# Fitting a nanobody to the helices and strand of a RelE/ParE toxin

How does a binder cover a greasy surface that has charges scattered around it? Nonpolar side chains favor burial, but charged ones give up their water only at a cost. That was the problem posed by a site on a type II toxin-antitoxin system RelE/ParE family toxin from Bacteroidota. Every structure and outcome here was computed, with each verdict resting on a predicted interface rather than an experiment.

The target sequence: MELKIFWSQLAEDQLIDIFQAGVKIAKKIVTDIVDKTIDIDKNPKIGQTEELLKDRKQEFRYLVSSNYKIIYYINLETQRIVIANVFDTRQNPEKLSETK

The starting nanobody: QVQLQESGGGLVQPGGSLRLSCAASGTSISSNMMGWYRQAPGKERELVASILVSGFPIYAESVEGRFTISRDNVKNTLYLQMNSLKPEDTAMYYCRDINDGSWGQGTQVTVSS

Folding the sequences together gives this model.
């Protein structure tokens, strides 16, 4: 059983946006986010259930790094862990609905 | 099935340069987020640089401006150009396919006078 991590275009764009803020702390935030995902393939249920998306079939989970939720789900049909959203918790929680 | 093999490490004096290579097989590196990690004795493995599927590079603050990650999709090889090397860069450097979770065996970089 080998799950592969897949980063959605939204999540990659969010990493780029954070990194391009250009300050020292933004760069550490990005590397910490990438590092936080390192073990999800070994322990896919390590994240907490995302209650704001509980009505979705994907069963979204999240990990926290700094002010960001790393929203992911397990797709057993494709054997992927999908990093779906690197969500800044300082923005309106209703924007979590953009998670696909 | 993914195989990653690093090369290019060695002993170099402060201010010097090295170029690390990571030859990949069993995967196409153009389709994956790839990264270089390092581990110094007694420390945890840390992300040094990553290249996104789009080709956008991300760097740890400690190496930005000195290190450059790149890839050659024809040769299926990931690179790390390391300039202005410092003793604190001394570590075992690992190539990683971040999507697959695979690690290379590592190549030692030692920066000492």
């Amino acid at each position: 059983m080998e799950l592969k991590i897949f980063w959605s275009q939204l999540a990659e764009d969010q990493l780029i946006d954070i990194f391009q803020a250009g300050v020292k702390i933004a760069k550490k935030i990005v590397t910490d986010i990438v590092d936080k995902t390192i073990d999800i393939d070994k322990n896919p249920k390590i994240g907490q259930t995302e209650e704001l998306l509980k009505d979705r079939k994907q069963e979204f989970r999240y990990l926290v790094s700094s002010n960001y939720k790393i929203i992911y789900y397990i797709n057993l049909e494709t054997q992927r862990i999908v990093i779906a959203n690197v969500f800044d918790t300082r923005q309106n929680p209703e924007k979590l609905s953009e998670t696909k | 099935q993914v195989q990653l093999q690093e090369s290019g490490g060695g002993l170099v004096q402060p201010g010097g340069s090295l170029r690390l290579s990571c030859a990949a097989s069993g995967t196409s590196i153009s389709s994956n987020m790839m990264g270089w990690y390092r581990q110094a004795p007694g420390k945890e493995r840390e992300l040094v640089a990553s290249i996104l599927v789009s080709g956008f590079p991300i760097y740890a603050e400690s190496v930005e401006g000195r290190f450059t990650i790149s890839r050659d999709n024809v040769k299926n090889t990931l690179y790390l150009q390391m300039n202005s090397l410092k003793p604190e860069d001394t570590a075992m450097y690992y190539c990683r396919d971040i999507n697959d979770g695979s690690w290379g065996q590592g190549t030692q970089v030692t920066v000492s006078s």

Numbering runs sequentially along each chain, without an antibody scheme. At the start, the binder's CDR2 loop lay against the target's helical residues Glu12, Ile16 and Phe19, its framework covered target Thr31, Val34 and Ile38, and its CDR3 loop met the target strand at Ile5. Each trial edited the current lead and was compared with it.

## Tyr59Leu

The first edit put leucine in place of CDR2's Tyr59, which grazed target Phe19, Lys27 and Thr31. Predicted binding was about the same, and the starting design stayed. Leucine still brushed Phe19 and Lys27, suggesting that the tyrosine had contributed little.

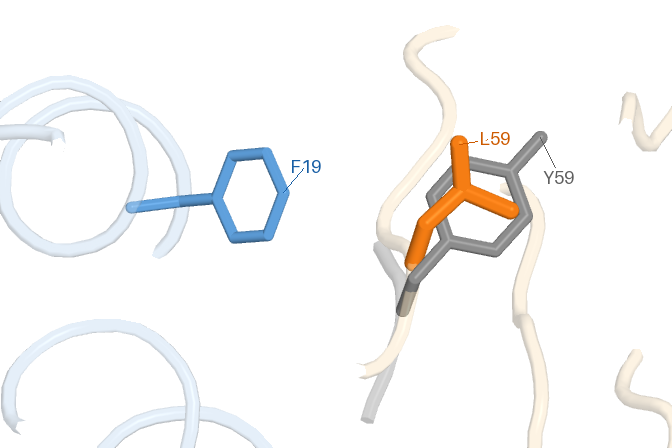
Tyr59Leu, with the old side chain in gray, the new one in orange and target Phe19 in blue. Here and below, any dashes link polar atoms that lie close in one sampled model; the text follows the consensus of the predictions, so the two can differ.

## Leu52Gly

Leu52, in CDR2, rested against target Glu12 and Ile16, and glycine removed its side chain. The result was a large predicted loss. No reliable pose emerged, so the loss of nonpolar cover and a looser loop were only possible explanations.

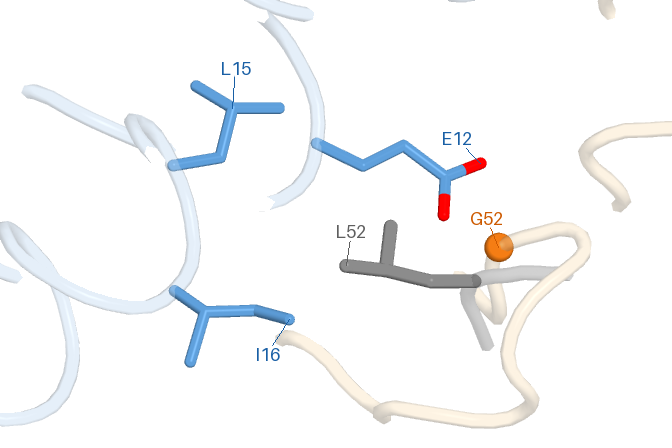
Leu52Gly beside target Glu12, Leu15 and Ile16.

## Tyr59Leu/Ile98Phe

This trial repeated the edit at the loosely engaged Tyr59 and changed CDR3's Ile98, which skimmed target Ile5, Trp7 and Val34. The pair was predicted to bind better and became the current lead. Phe98 settled against target Val34 and Ile38. Since Tyr59Leu alone had been neutral, the gain probably came from the ring reaching this nonpolar patch.

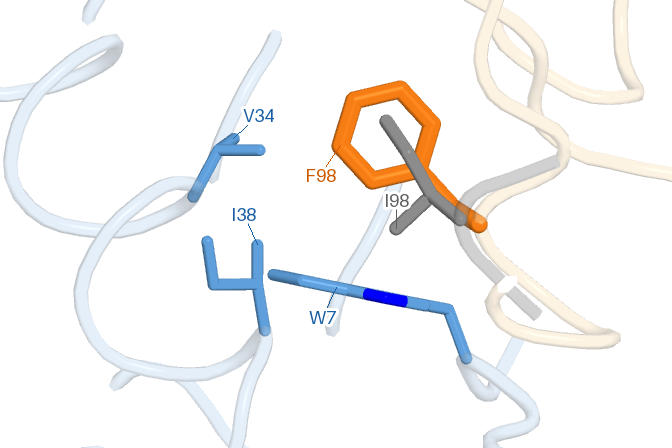
Ile98Phe with target Trp7, Val34 and Ile38.

## Asn99Val/Asp100Trp

In CDR3, Asn99 hydrogen-bonded to the backbone of target Ile5, and Asp100 formed a salt bridge with target Lys4. Making both hydrophobic left the prediction essentially level, and neither edit was kept. Val99 preserved the backbone pairing and touched target Lys4 and Phe6, while Trp100 leaned on Lys4. New packing may have offset the lost polar bonds.

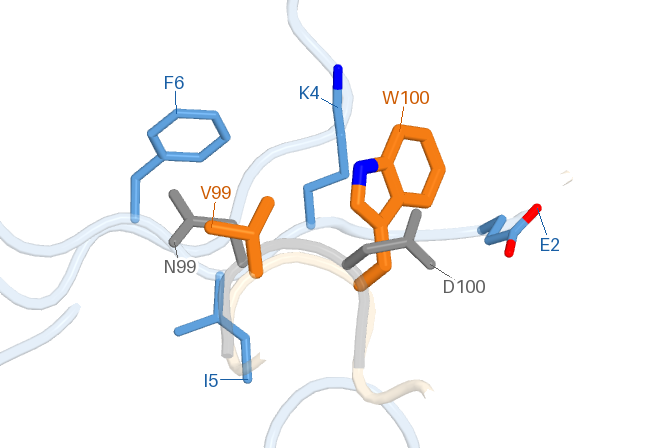
Asn99Val/Asp100Trp alongside target Glu2, Lys4, Ile5 and Phe6.

## Phe56Asn

CDR2's Phe56, lying across target Ile16, Phe19 and Gln20, became asparagine. This design was predicted to bind far worse and could not be placed with confidence. A small polar amide was presumably a poor substitute for a ring on that largely hydrophobic surface.

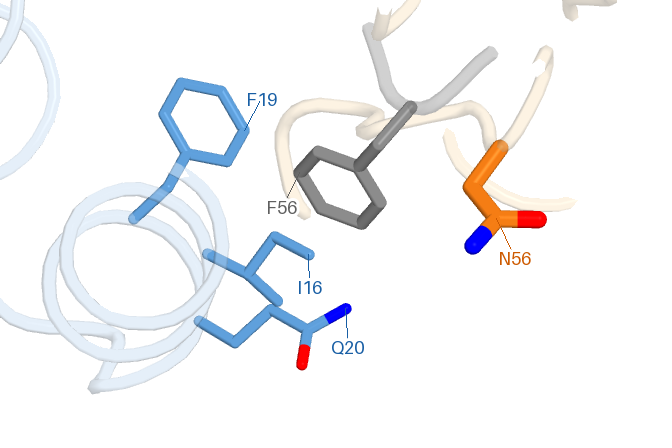
Phe56Asn near target Ile16, Phe19 and Gln20.

## Gly101Ser

Gly101, in CDR3, had no persistent contact with the target. Serine there brought a predicted gain and was carried forward. It hydrogen-bonded to target Asp41, and a small hydrogen-bond donor plausibly suited that carboxylate.

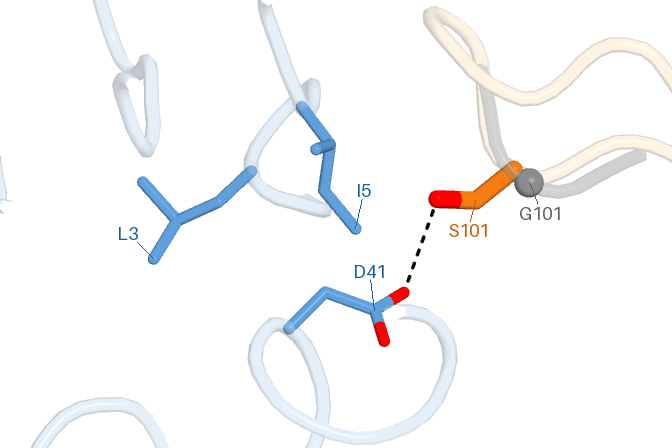
Gly101Ser with target Leu3, Ile5 and Asp41.

## Leu59Trp

Next, tryptophan replaced Leu59, which only just reached target Phe19 and Lys27. The design was predicted to bind better and took over as the current lead. Trp59 pressed against both residues, its broad indole apparently spanning a gap that leucine had left open.

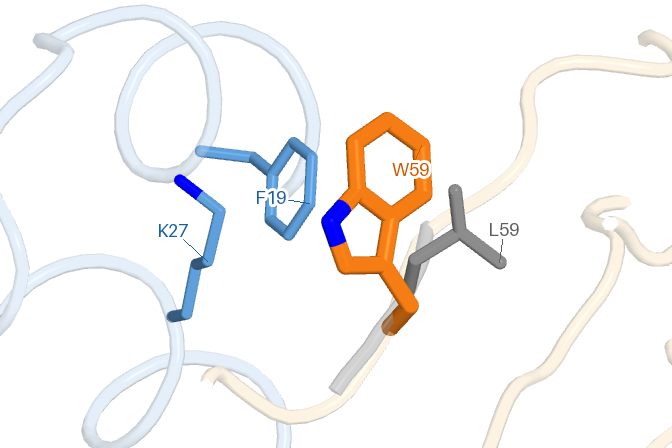
Leu59Trp beside target Phe19 and Lys27.

## Asn99Ile/Ser101Asp

These edits changed Asn99, bonded to the backbone of target Ile5, and Ser101, bonded to target Asp41. A large predicted loss followed. Both new residues made only glancing contacts, the hydrogen bonds disappeared, and binder Phe98 came away from target Ile38. Repulsion between Asp101 and target Asp41 was plausible, but neither edit was tested alone.

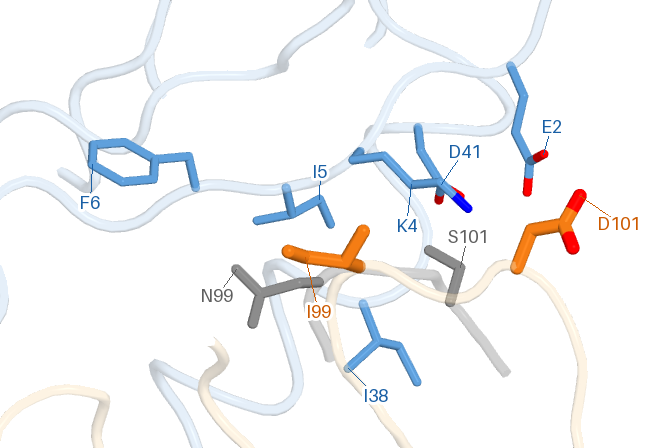
Asn99Ile/Ser101Asp with target Glu2, Lys4, Ile5, Phe6, Ile38 and Asp41.

## Leu52Phe/Phe98Tyr

This trial enlarged Leu52, which touched target Glu12 and Ile16, and added a hydroxyl to Phe98, which covered target Val34 and Ile38. The combination was predicted to bind worse. Phe52 traded Ile16 for target Leu15, Tyr98 held only Val34, and hydrogen bonding to Glu12 shifted from binder Val53 to Ser54. Either edit could have disturbed the fit.

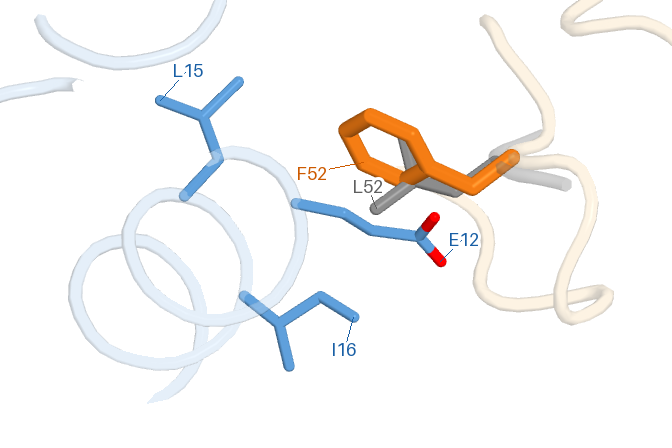
Leu52Phe near target Glu12, Leu15 and Ile16.

## Ser54Trp

CDR2's Ser54, in faint contact with target Glu12 and Ile16, became tryptophan. The edit gave a predicted loss, even though Trp54 met target Gln9 and hydrogen-bonded to Glu12. The contacts did not explain this result.

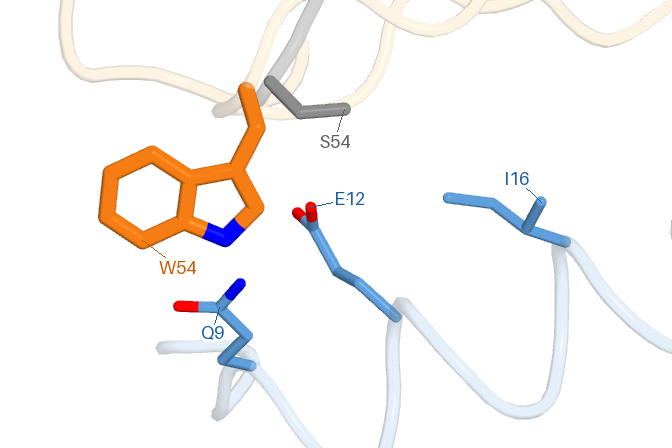
Ser54Trp with target Gln9, Glu12 and Ile16.

## Phe98Val

Valine replaced Phe98 over target Val34 and Ile38, and the design was predicted to bind far worse. Val98 scarcely reached either residue, and binder Asn99 lost a hydrogen bond to the backbone of target Ile5. This single edit supported the idea that the patch needed the ring's reach.

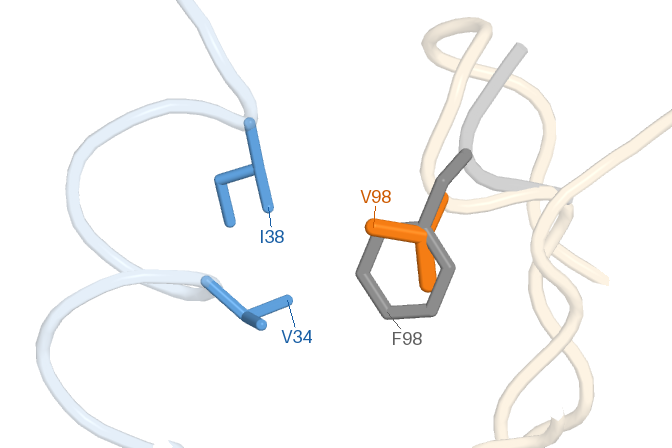
Phe98Val beside target Val34 and Ile38.

## Ile58Met

Ile58, in CDR2, sat against target Phe19 and Val30. Methionine made no appreciable difference to the prediction and was not retained. It kept those contacts and added target Leu15, a benefit perhaps cancelled by the cost of ordering a flexible chain.

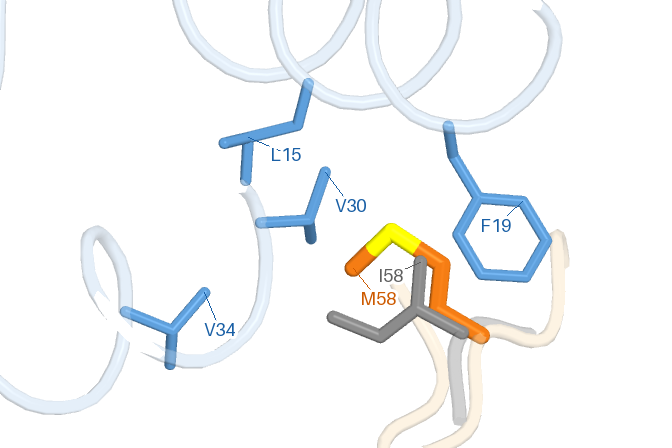
Ile58Met among target Leu15, Phe19, Val30 and Val34.

## Leu52Lys

Lysine put a positive charge where Leu52 met target Glu12 and Ile16. The predicted loss was large, and there was no trustworthy pose to inspect. A nearby glutamate did not guarantee a useful salt bridge, and the position seemed to prefer a medium-sized nonpolar side chain.

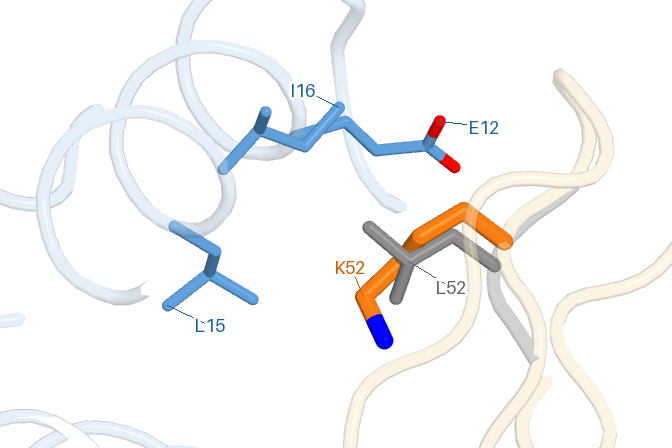
Leu52Lys with target Glu12, Leu15 and Ile16.

## Trp59Tyr/Asn99Glu

Here the edits fell on Trp59, against target Phe19 and Lys27, and Asn99, paired with target Ile5. Together they produced a large predicted loss. Tyr59 kept only Phe19, while Glu99 touched target Lys4 and Ile5 without the backbone pairing. Binder Ile58 picked up target Leu15, but Asp100 sat near the like charge of target Glu2. Lost packing and a disturbed strand contact may both have mattered.

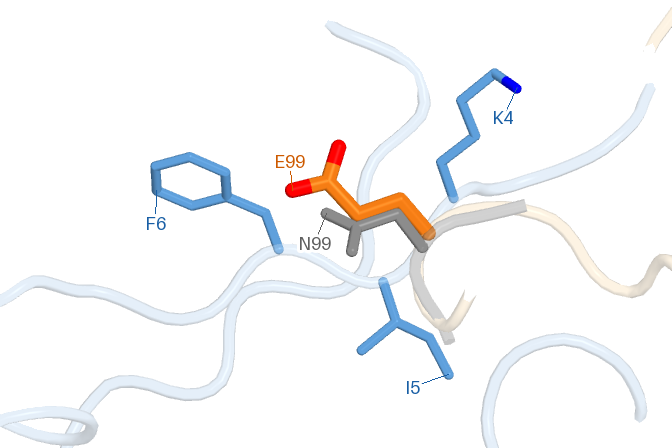
Asn99Glu alongside target Lys4, Ile5 and Phe6.

## Ile58Leu

Ile58, still against target Phe19 and Val30, was exchanged for its isomer. Predicted binding hardly moved, and the current lead stood. Leucine touched the same residues, so the position appeared tolerant of similarly sized hydrophobic chains.

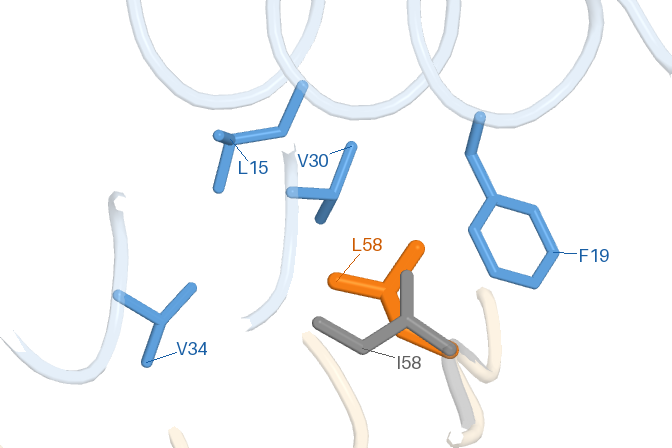
Ile58Leu among target Leu15, Phe19, Val30 and Val34.

## Ser54Val

Valine replaced Ser54 at the fringe of target Glu12 and Ile16. This design was predicted to bind worse. Val54 made a backbone hydrogen bond to Glu12, which did not account for the loss. Taken with the tryptophan result, it hinted that a small polar residue suited this spot.

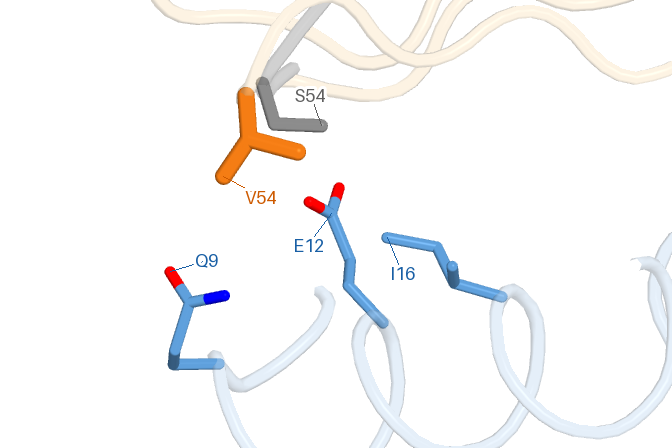
Ser54Val near target Gln9, Glu12 and Ile16.

## Asn99Thr

Asn99, hydrogen-bonded to the backbone of target Ile5, became threonine. This yielded a predicted gain and a new current lead. Thr99 retained the backbone-to-backbone bond and lay against target Phe6. Elsewhere, binder Ser54 gained a hydrogen bond to target Glu12 as binder Val53 lost its packing there. Adding packing while preserving the pairing probably helped, although valine had done likewise without a net gain when combined with Asp100Trp.

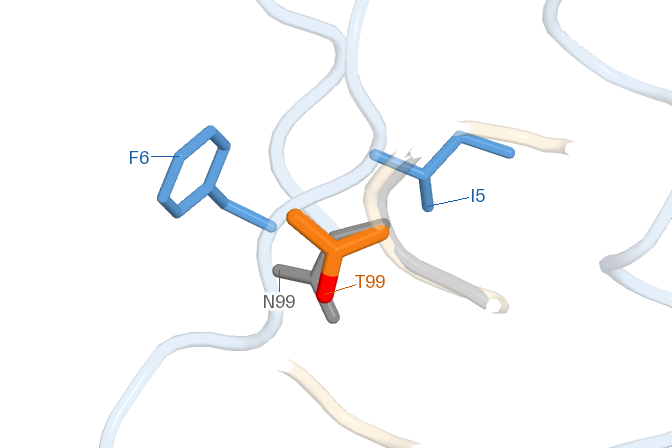
Asn99Thr beside target Ile5 and Phe6.

## Phe56Asp/Phe98Ile

This trial removed the rings of Phe56, on target Ile16, Phe19 and Gln20, and Phe98, on target Val34 and Ile38. The design was predicted to bind far worse. Asp56 retained only Ile16 and Ile98 made marginal contacts, though binder Arg96 now leaned on Ile38. Earlier single edits suggested that either ring's removal could have contributed.

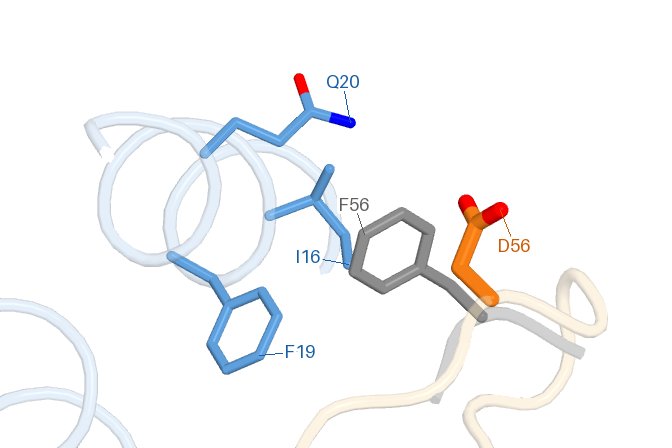
Phe56Asp with target Ile16, Phe19 and Gln20.

## Phe98Leu/Ser101Glu

Leucine replaced Phe98 over target Val34 and Ile38, and glutamate replaced Ser101, the partner of target Asp41. The outcome was a large predicted loss. Leu98 merely brushed target Ile5 and Val34, while Glu101 pressed against target Asp41 and Lys42. Binder Met33 and Glu61 also lost their packing against target Val34 and Lys27, respectively. Poorer packing and repulsion between the acids were both likely, but could not be separated.

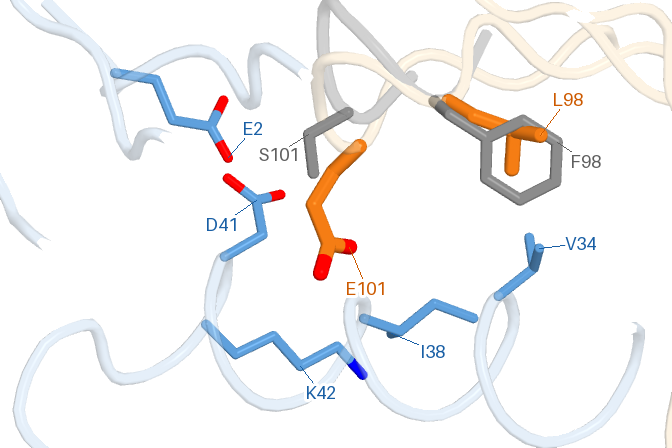
Phe98Leu/Ser101Glu with target Glu2, Val34, Ile38, Asp41 and Lys42.

## Tyr59Trp/Ile98Phe/Asn99Thr/Gly101Ser

The best design overall emerged from the Asn99Thr trial and carried these four changes. It was predicted to bind far better than the starting nanobody, with a confidently modelled interface.

The final sequence: QVQLQESGGGLVQPGGSLRLSCAASGTSISSNMMGWYRQAPGKERELVASILVSGFPIWAESVEGRFTISRDNVKNTLYLQMNSLKPEDTAMYYCRDFTDSSWGQGTQVTVSS

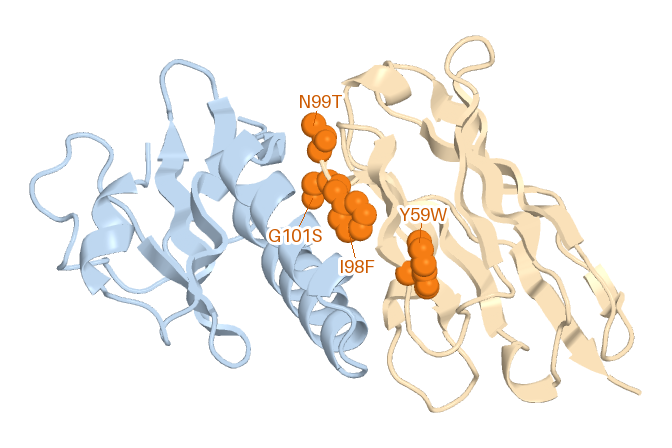
The final complex, with the target in pale blue, the binder in pale orange and the side chains that differ from the start as orange spheres.

## What this target wants from a binder

On the helices, the predictions favored aromatic cover: binder Phe56 over target Ile16 and Phe19, Trp59 against target Phe19 and Lys27, and Phe98 over target Val34 and Ile38. Leucine fared best at binder position 52, while position 58 accepted isoleucine, leucine or methionine.

At the strand, they favored binder Thr99, pairing its backbone with target Ile5 while touching Phe6. Beside the target's acids, they favored small neutral donors, with binder Ser54 at Glu12 and Ser101 at Asp41. Binder Asp100 kept its salt bridge to target Lys4 but was never edited alone, and the contacts of binder Met33, Tyr37, Leu47, Glu61, Glu64 and Arg96 went untested.

The predictions argued against giving up the rings at binder positions 56 and 98, placing glycine or lysine at 52, or putting a larger hydrophobic residue at 54. More tentatively, since the evidence came from paired edits, they disfavored breaking the backbone pairing at 99 or setting an acid at 101 next to target Asp41.